The starting design is a helical minibinder of 88 residues that rests its first and third helices against the crossover junction endodeoxyribonuclease RuvC.

Target sequence: MLGSVVKVLGIDPGLSATGFGLIDGDLKVLDYGVVKTRKGDLGERLSKIYDAVEGLLETHRPTWAVLESVIYHKNVNSALLLGAARGVTLLALHRKKVRIAEFSPTAVKLAVTGNGRASKGQVAYMVKRIFGLEESDLQDHITDALAVALTLVLKGNDLLA

Starting binder: DKERFKELVIFLLNVKIKMGNIFLKLVEEEIGDKDAIKEIKKIIKKLKKALDEAKTSDSEKLFKEGDKLQKKIKIIFNKTYMPKVDKQ

Predicted starting complex, target first:
């Protein structure tokens, strides 16, 4: 049964905090967390993110990794830093030959809540209810990462073939 | 690779049934809309029938049926449960 062998790693990249969540095809949460970096040398911060993602891939050997598509940021500097964090994440995934899927923010919201215009708070709430994590004090990066992983499992179409 | 696609369809139907049951539980426990509960139960039953058929039948048709049924559950859920979440 594919559910027992499917492991999906959701990643919410960010320079200061990169969230991750690992689920299986039975919708069980296998792991989650945040990789944090301190203000300082950009190269060192990006290297830490790369190494952390690589470590997750070596530990868990997911069949898929999933990210949310790039969203618009009004702050140009924030957009550039997000792009850098996203870039090293994609590089680590590619070098470990992990299959990569991306979903728009609208697709994630629709999959998780049934409403493509749901708020981030509504998505976080539903993620916690779906995974039985209501009592956990989860950072937004974690619920965002779990949401995008869940989206792949729910849509499951040609990408899982 | 018909065997591989069949496994994917069975997997996806199982996931859709699991999500349907989660949505049903939320509506039952927190909303109590009897018409919505009855409708979601009917759709879950159709998903389970589709799962049984996927083991022996043309998987492409059942893949599309599963997707349609999941969408129906999401519509009901969005009309009944999500307004409550908006108030929080």
């Amino acid at each position: 049964m594919l559910g027992s062998v499917v492991k999906v790693l959701g990643i919410d990249p960010g320079l200061s905090a990169t969230g991750f969540g690992l689920i299986d095809g039975d919708l069980k949460v296998l792991d989650y967390g945040v990789v944090k970096t301190r203000k300082g040398d950009l190269g060192e911060r990006l290297s830490k993110i790369y190494d952390a993602v690589e470590g997750l891939l070596e530990t868990h050997r997911p069949t898929w990794a999933v990210l949310e598509s790039v969203i618009y940021h009004k702050n140009v500097n924030s957009a550039l830093l997000l792009g850098a964090a996203r870039g090293v994440t994609l590089l680590a995934l590619h070098r470990k030959k992990v299959r990569i899927a991306e979903f728009s923010p609208t697709a994630v919201k629709l999959a998780v809540t049934g409403n493509g215009r749901a708020s981030k708070g509504q998505v976080a709430y539903m993620v916690k209810r779906i995974f039985g994590l209501e009592e956990s004090d989860l950072q937004d990066h974690i619920t965002d990462a779990l949401a995008v992983a869940l989206t792949l499992v729910l849509k499951g179409n040609d990408l899982l073939a | 690779d018909k065997e591989r696609f069949k496994e994917l369809v069975i997997f996806l139907l199982n996931v859709k049934i699991k999500m349907g049951n989660i949505f049903l539980k939320l509506v039952e426990e927190e909303i109590g809309d009897k018409d919505a509960i009855k409708e979601i139960k009917k759709i879950i039953k159709k998903l389970k029938k589709a799962l049984d058929e996927a083991k022996t039948s043309d998987s492409e048709k059942l893949f599309k049926e599963g997707d349609k049924l999941q969408k129906k559950i999401k519509i009901i859920f969005n009309k009944t449960y999500m307004p409550k979440v908006d108030k929080q």

Helix 1 lays L8, F11, V15 and M19 along a largely nonpolar stretch of the target that includes L2, V153, L154 and I130, and its E30 forms a salt bridge with target R129. Helix 3 covers the target's G114, Q122, Y125 and M126. All structures here are predicted, and the outcomes are computed from their interfaces rather than measured. Each design makes one replacement in the incumbent, the best binder so far.

## Position 88

What does Q88E do at the binder's tail? Predicted affinity is essentially unchanged. Glutamine only grazes target Y125, and glutamate settles more closely against it, but this contact from a terminal loop seems to count for little.

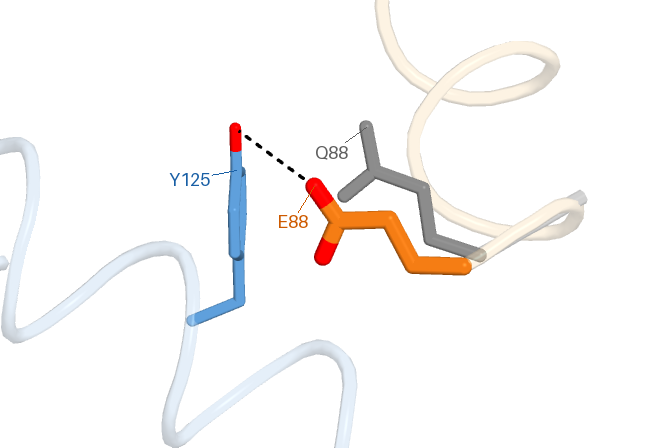
Q88E beside target Y125, with the old side chain in gray, the new one in orange and target residues in blue. Throughout, dashed lines are the polar contacts of just the one model drawn; a bond that most other predictions lack is treated as absent in the text.

## Position 86

How does D86N fare in helix 3? It leaves predicted affinity about level. Aspartate and asparagine both hydrogen-bond to target Q122, so the charge appears dispensable. Binder Y81 loses its hydrogen bond to target R129 without evident cost.

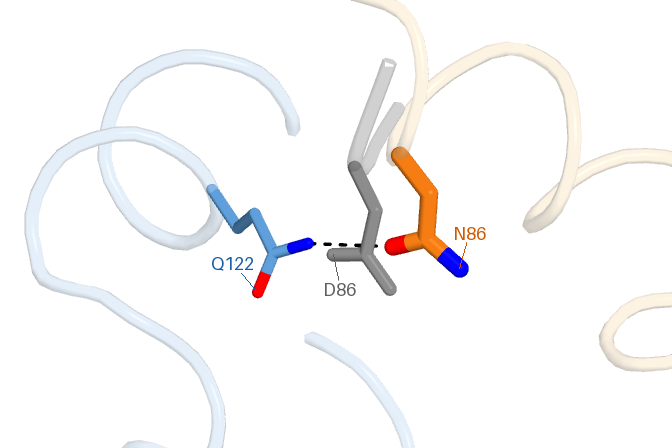
D86N with target Q122.

## Position 7

What follows from E7L, early in helix 1? Predicted affinity holds steady. Leucine leans on target L2, which glutamate hardly reaches, but the added nonpolar contact brings no clear benefit.

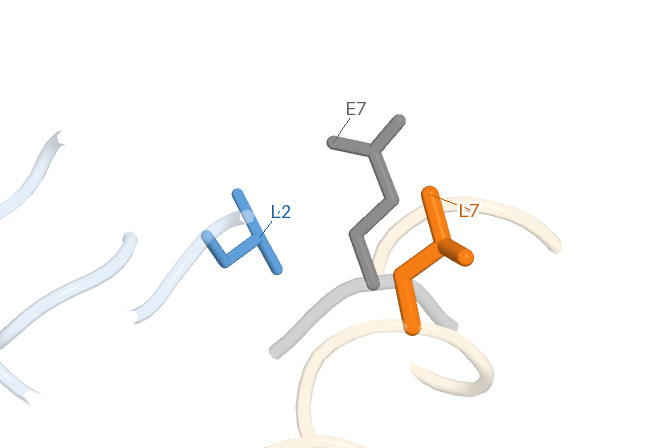
E7L with target L2.

## Position 19

What happens with M19L? There is no real change in predicted affinity. Methionine spans the target's L27, I130 and L154, while leucine keeps I130 and L154 and lets go of L27. It seems to fill enough of this hydrophobic patch to substitute.

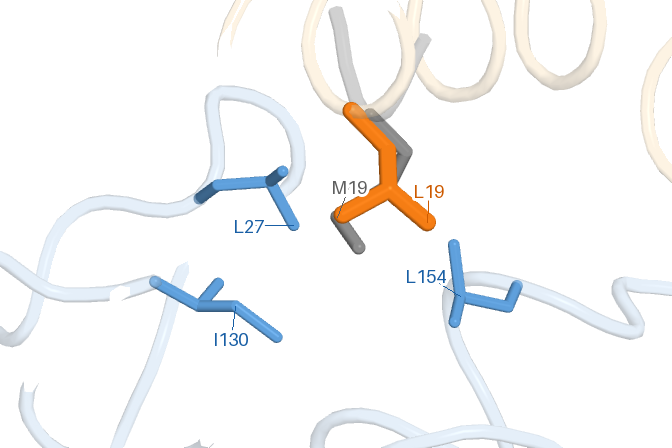
M19L among target L27, I130 and L154.

## Position 74

How does K74M affect helix 3? Predicted affinity increases, and this design becomes the incumbent. Lysine lies against target A111 and G114, whereas methionine lies against T113 and G114. An uncharged chain plausibly suits these small, neutral residues better. Helix 1 contacts also shift, with binder F23 reaching target I130 and binder K18 losing its hydrogen bond to the target's D26 backbone, so the gain may not be entirely local.

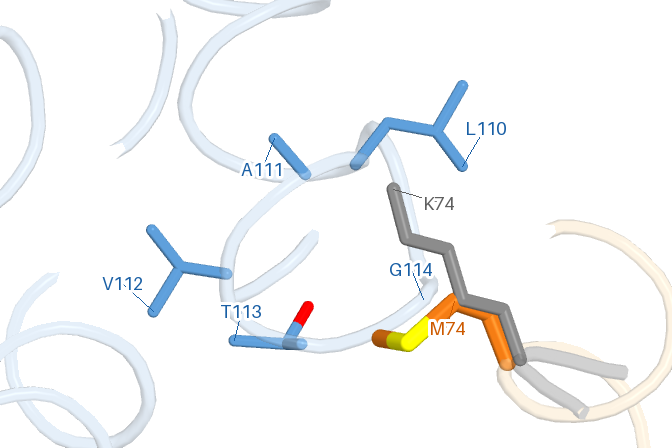
K74M beside target residues L110 through G114.

## Position 26

Where does L26F leave the binder, which now carries M74? Predicted affinity stays about the same. Leucine rests on target R129, and the larger ring adds M126 and I130. Covering more surface is not enough to displace the incumbent.

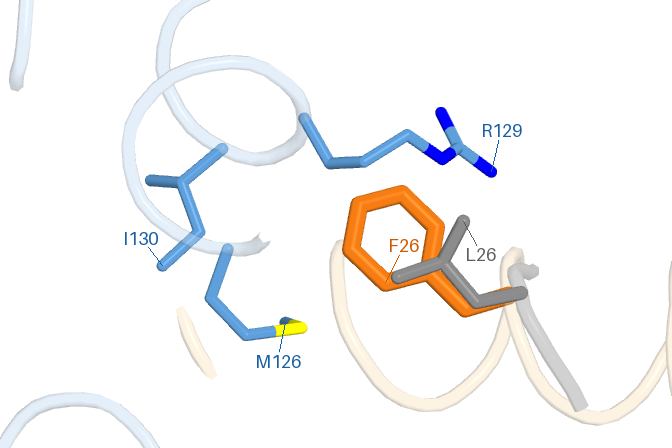
L26F with target M126, R129 and I130.

## Position 18

What is the effect of K18F? Predicted affinity decreases sharply. Lysine runs along target D26 and L27, but phenylalanine keeps only L27. Removing a positive charge next to the acidic D26 is a likely cause, although binder F23 and Y81 also lose contact with target I130 and M126, respectively.

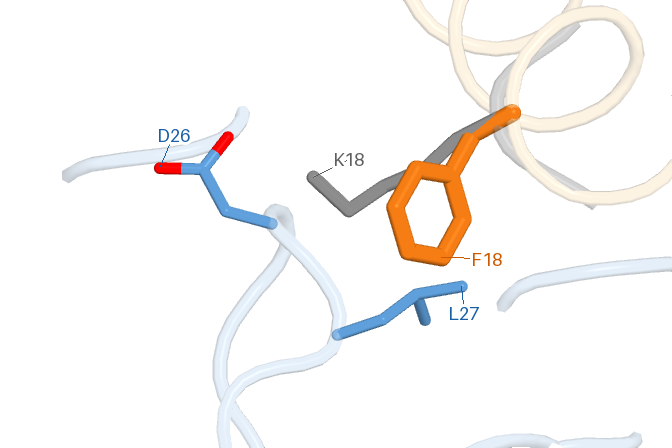
K18F with target D26 and L27.

## Position 63

Does F63L matter? Predicted affinity hardly moves. In the incumbent, this helix 3 phenylalanine only brushes target K155 and N157, and leucine makes no lasting contact. The ring apparently contributes little to the interface.

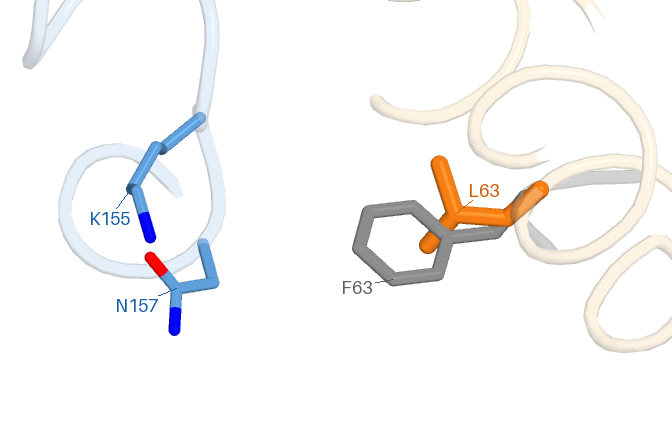
F63L near target K155 and N157.

## Position 11

What comes of adding a hydroxyl through F11Y? The design shows a decrease in predicted affinity. Phenylalanine nestles among the target's G3, V6, G25, V153 and L159. Tyrosine keeps the glycines and picks up L2, but loses V6, V153 and L159. This nonpolar hollow probably has neither room nor a partner for the hydroxyl.

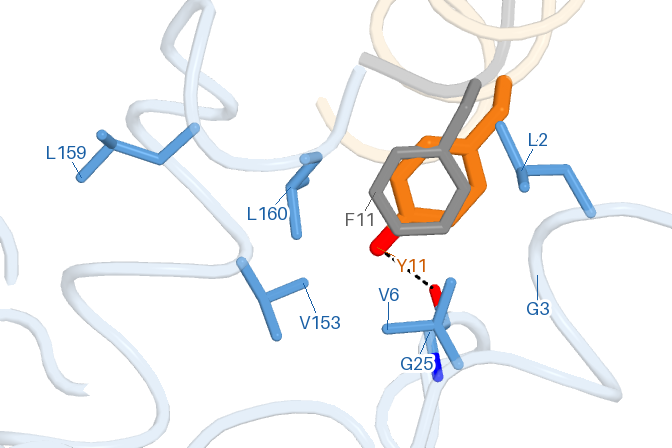
F11Y among target L2, G3, V6, G25, V153, L159 and L160.

## Position 15

How does the interface respond to V15L? Predicted affinity decreases. Valine sits against target V153, and leucine reaches L27 and L154 as well, so local contacts alone do not explain the loss. The larger side chain may alter how the binder seats, since its N78 loses touch with target G114.

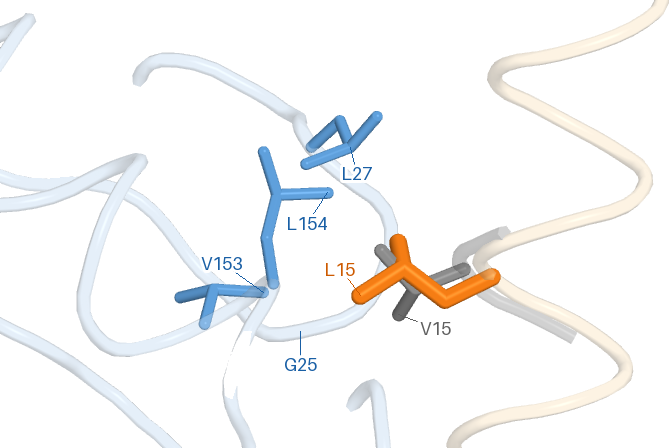
V15L with target G25, L27, V153 and L154.

## Position 5

What about F5I, near the binder's N-terminus? The replacement is roughly neutral for predicted affinity. Phenylalanine rests on target L160, which isoleucine only skims, while binder K16 gains a hydrogen bond to the target's L154 backbone. Either the ring's contact is minor or the new bond offsets its loss.

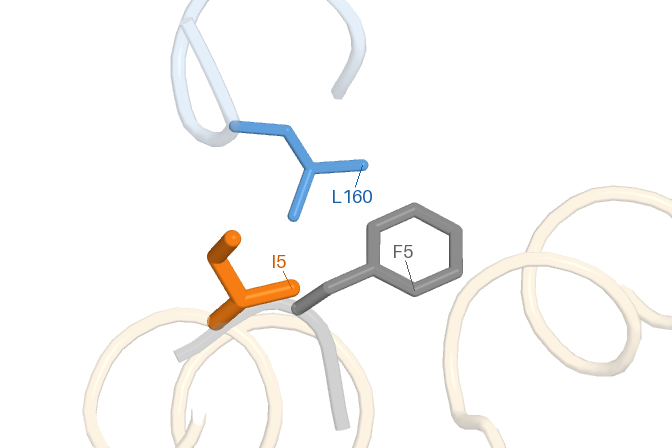
F5I with target L160.

## Position 81

What does Y81R bring to helix 3? It produces a large decrease in predicted affinity. Tyrosine lies against target Y125 and M126 and hydrogen-bonds to Y125 and R129, whereas arginine finds no stable partner. The likely costs are the lost ring packing and a positive charge placed near target R129.

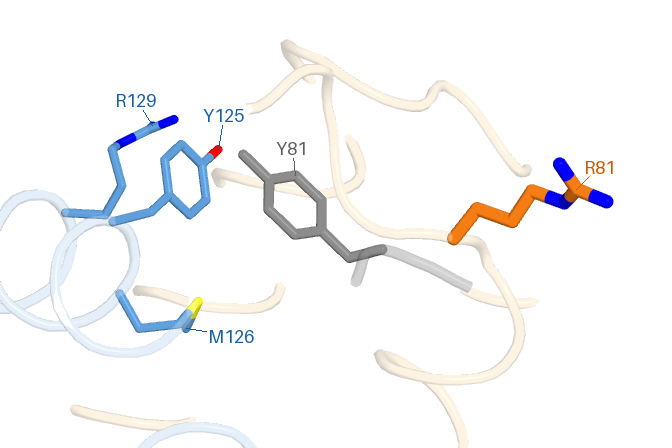
Y81R with target Y125, M126 and R129.

## Position 23

How does F23L play out in helix 1? Predicted affinity increases substantially, making this the new incumbent, with M74 retained. Phenylalanine presses on target I130, while leucine only grazes M126 and I130, so its own contacts do not account for the gain. The smaller side chain may let the helix settle better: binder F11, L12 and V15 gain contact with target L2, K155 and G25, respectively. Binder Y81 gives up its hydrogen bond to target Y125.

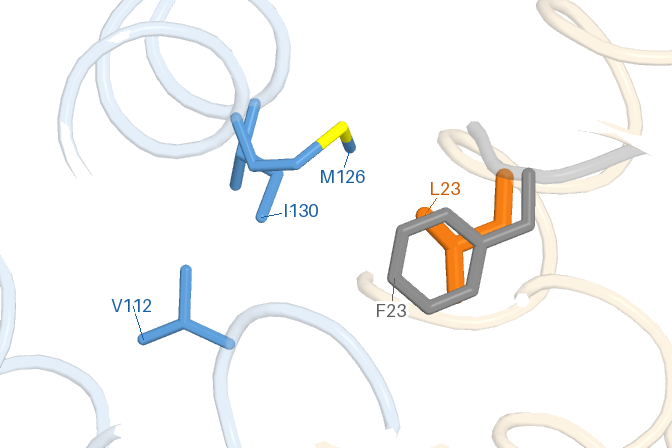
F23L near target V112, M126 and I130.

## Position 7 again

With L23 and M74 in place, what does E7Q change? Predicted affinity is much as before. Glutamate and glutamine both make only glancing contact with target L2. Together with the earlier leucine result, this suggests a tolerant position.

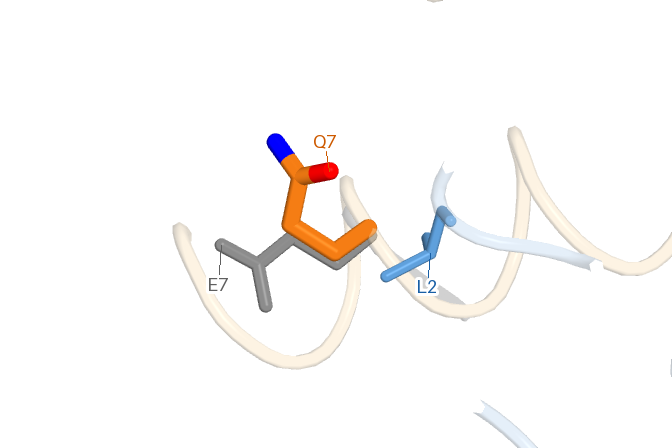
E7Q with target L2.

## Position 19 again

And how does M19V compare with the incumbent? Predicted affinity decreases. Of methionine's target partners, L27, I130 and L154, valine retains only L154, and the neighboring binder V15 loses target G25 and L27. Leucine, tolerated in an earlier design, still reached I130, so valine is probably too short to bridge the patch.

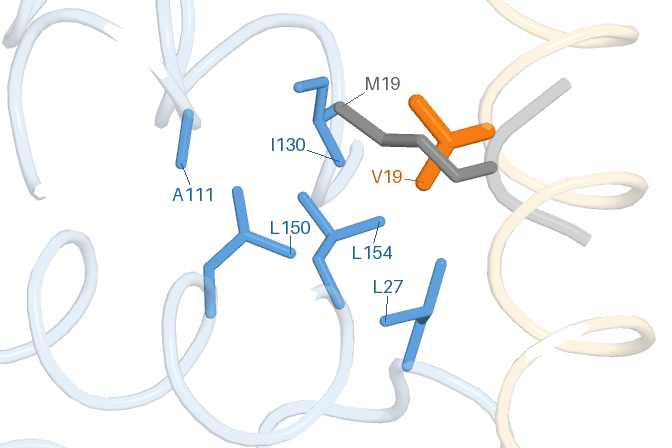
M19V among target L27, A111, I130, L150 and L154.

## The final design and the target's preferences

The best design overall is F23L/K74M, with a confidently modelled interface and a large increase in predicted affinity over the start.

Final binder: DKERFKELVIFLLNVKIKMGNILLKLVEEEIGDKDAIKEIKKIIKKLKKALDEAKTSDSEKLFKEGDKLQKKIMIIFNKTYMPKVDKQ

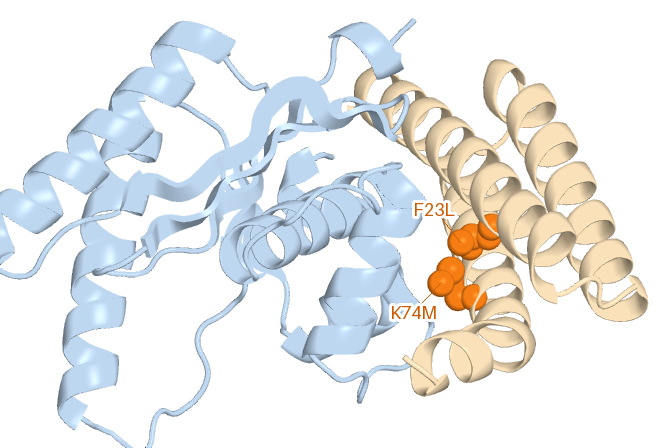
The final complex, with the target in pale blue, the binder in pale orange and the side chains that differ from the start as orange spheres.

On helix 1, the predictions favor nonpolar side chains of well-matched size: phenylalanine at 11 in the hollow by target V6 and V153, compact valine at 15, methionine or leucine at 19 to span target I130 and L154, and leucine over phenylalanine at 23. They also favor lysine at 18, beside target D26. On helix 3, they favor methionine at 74 against target T113 and G114, and tyrosine at 81 against target M126. The salt bridge from binder E30 to target R129 persists, though no replacement tests it.

Binder positions 5, 7, 26, 63, 86 and 88 tolerate the replacements tried, and added contact there brings no clear predicted gain. The predictions argue against a hydroxyl at 11, extra bulk at 15, an aromatic ring in place of lysine at 18, a short side chain at 19 and arginine at 81.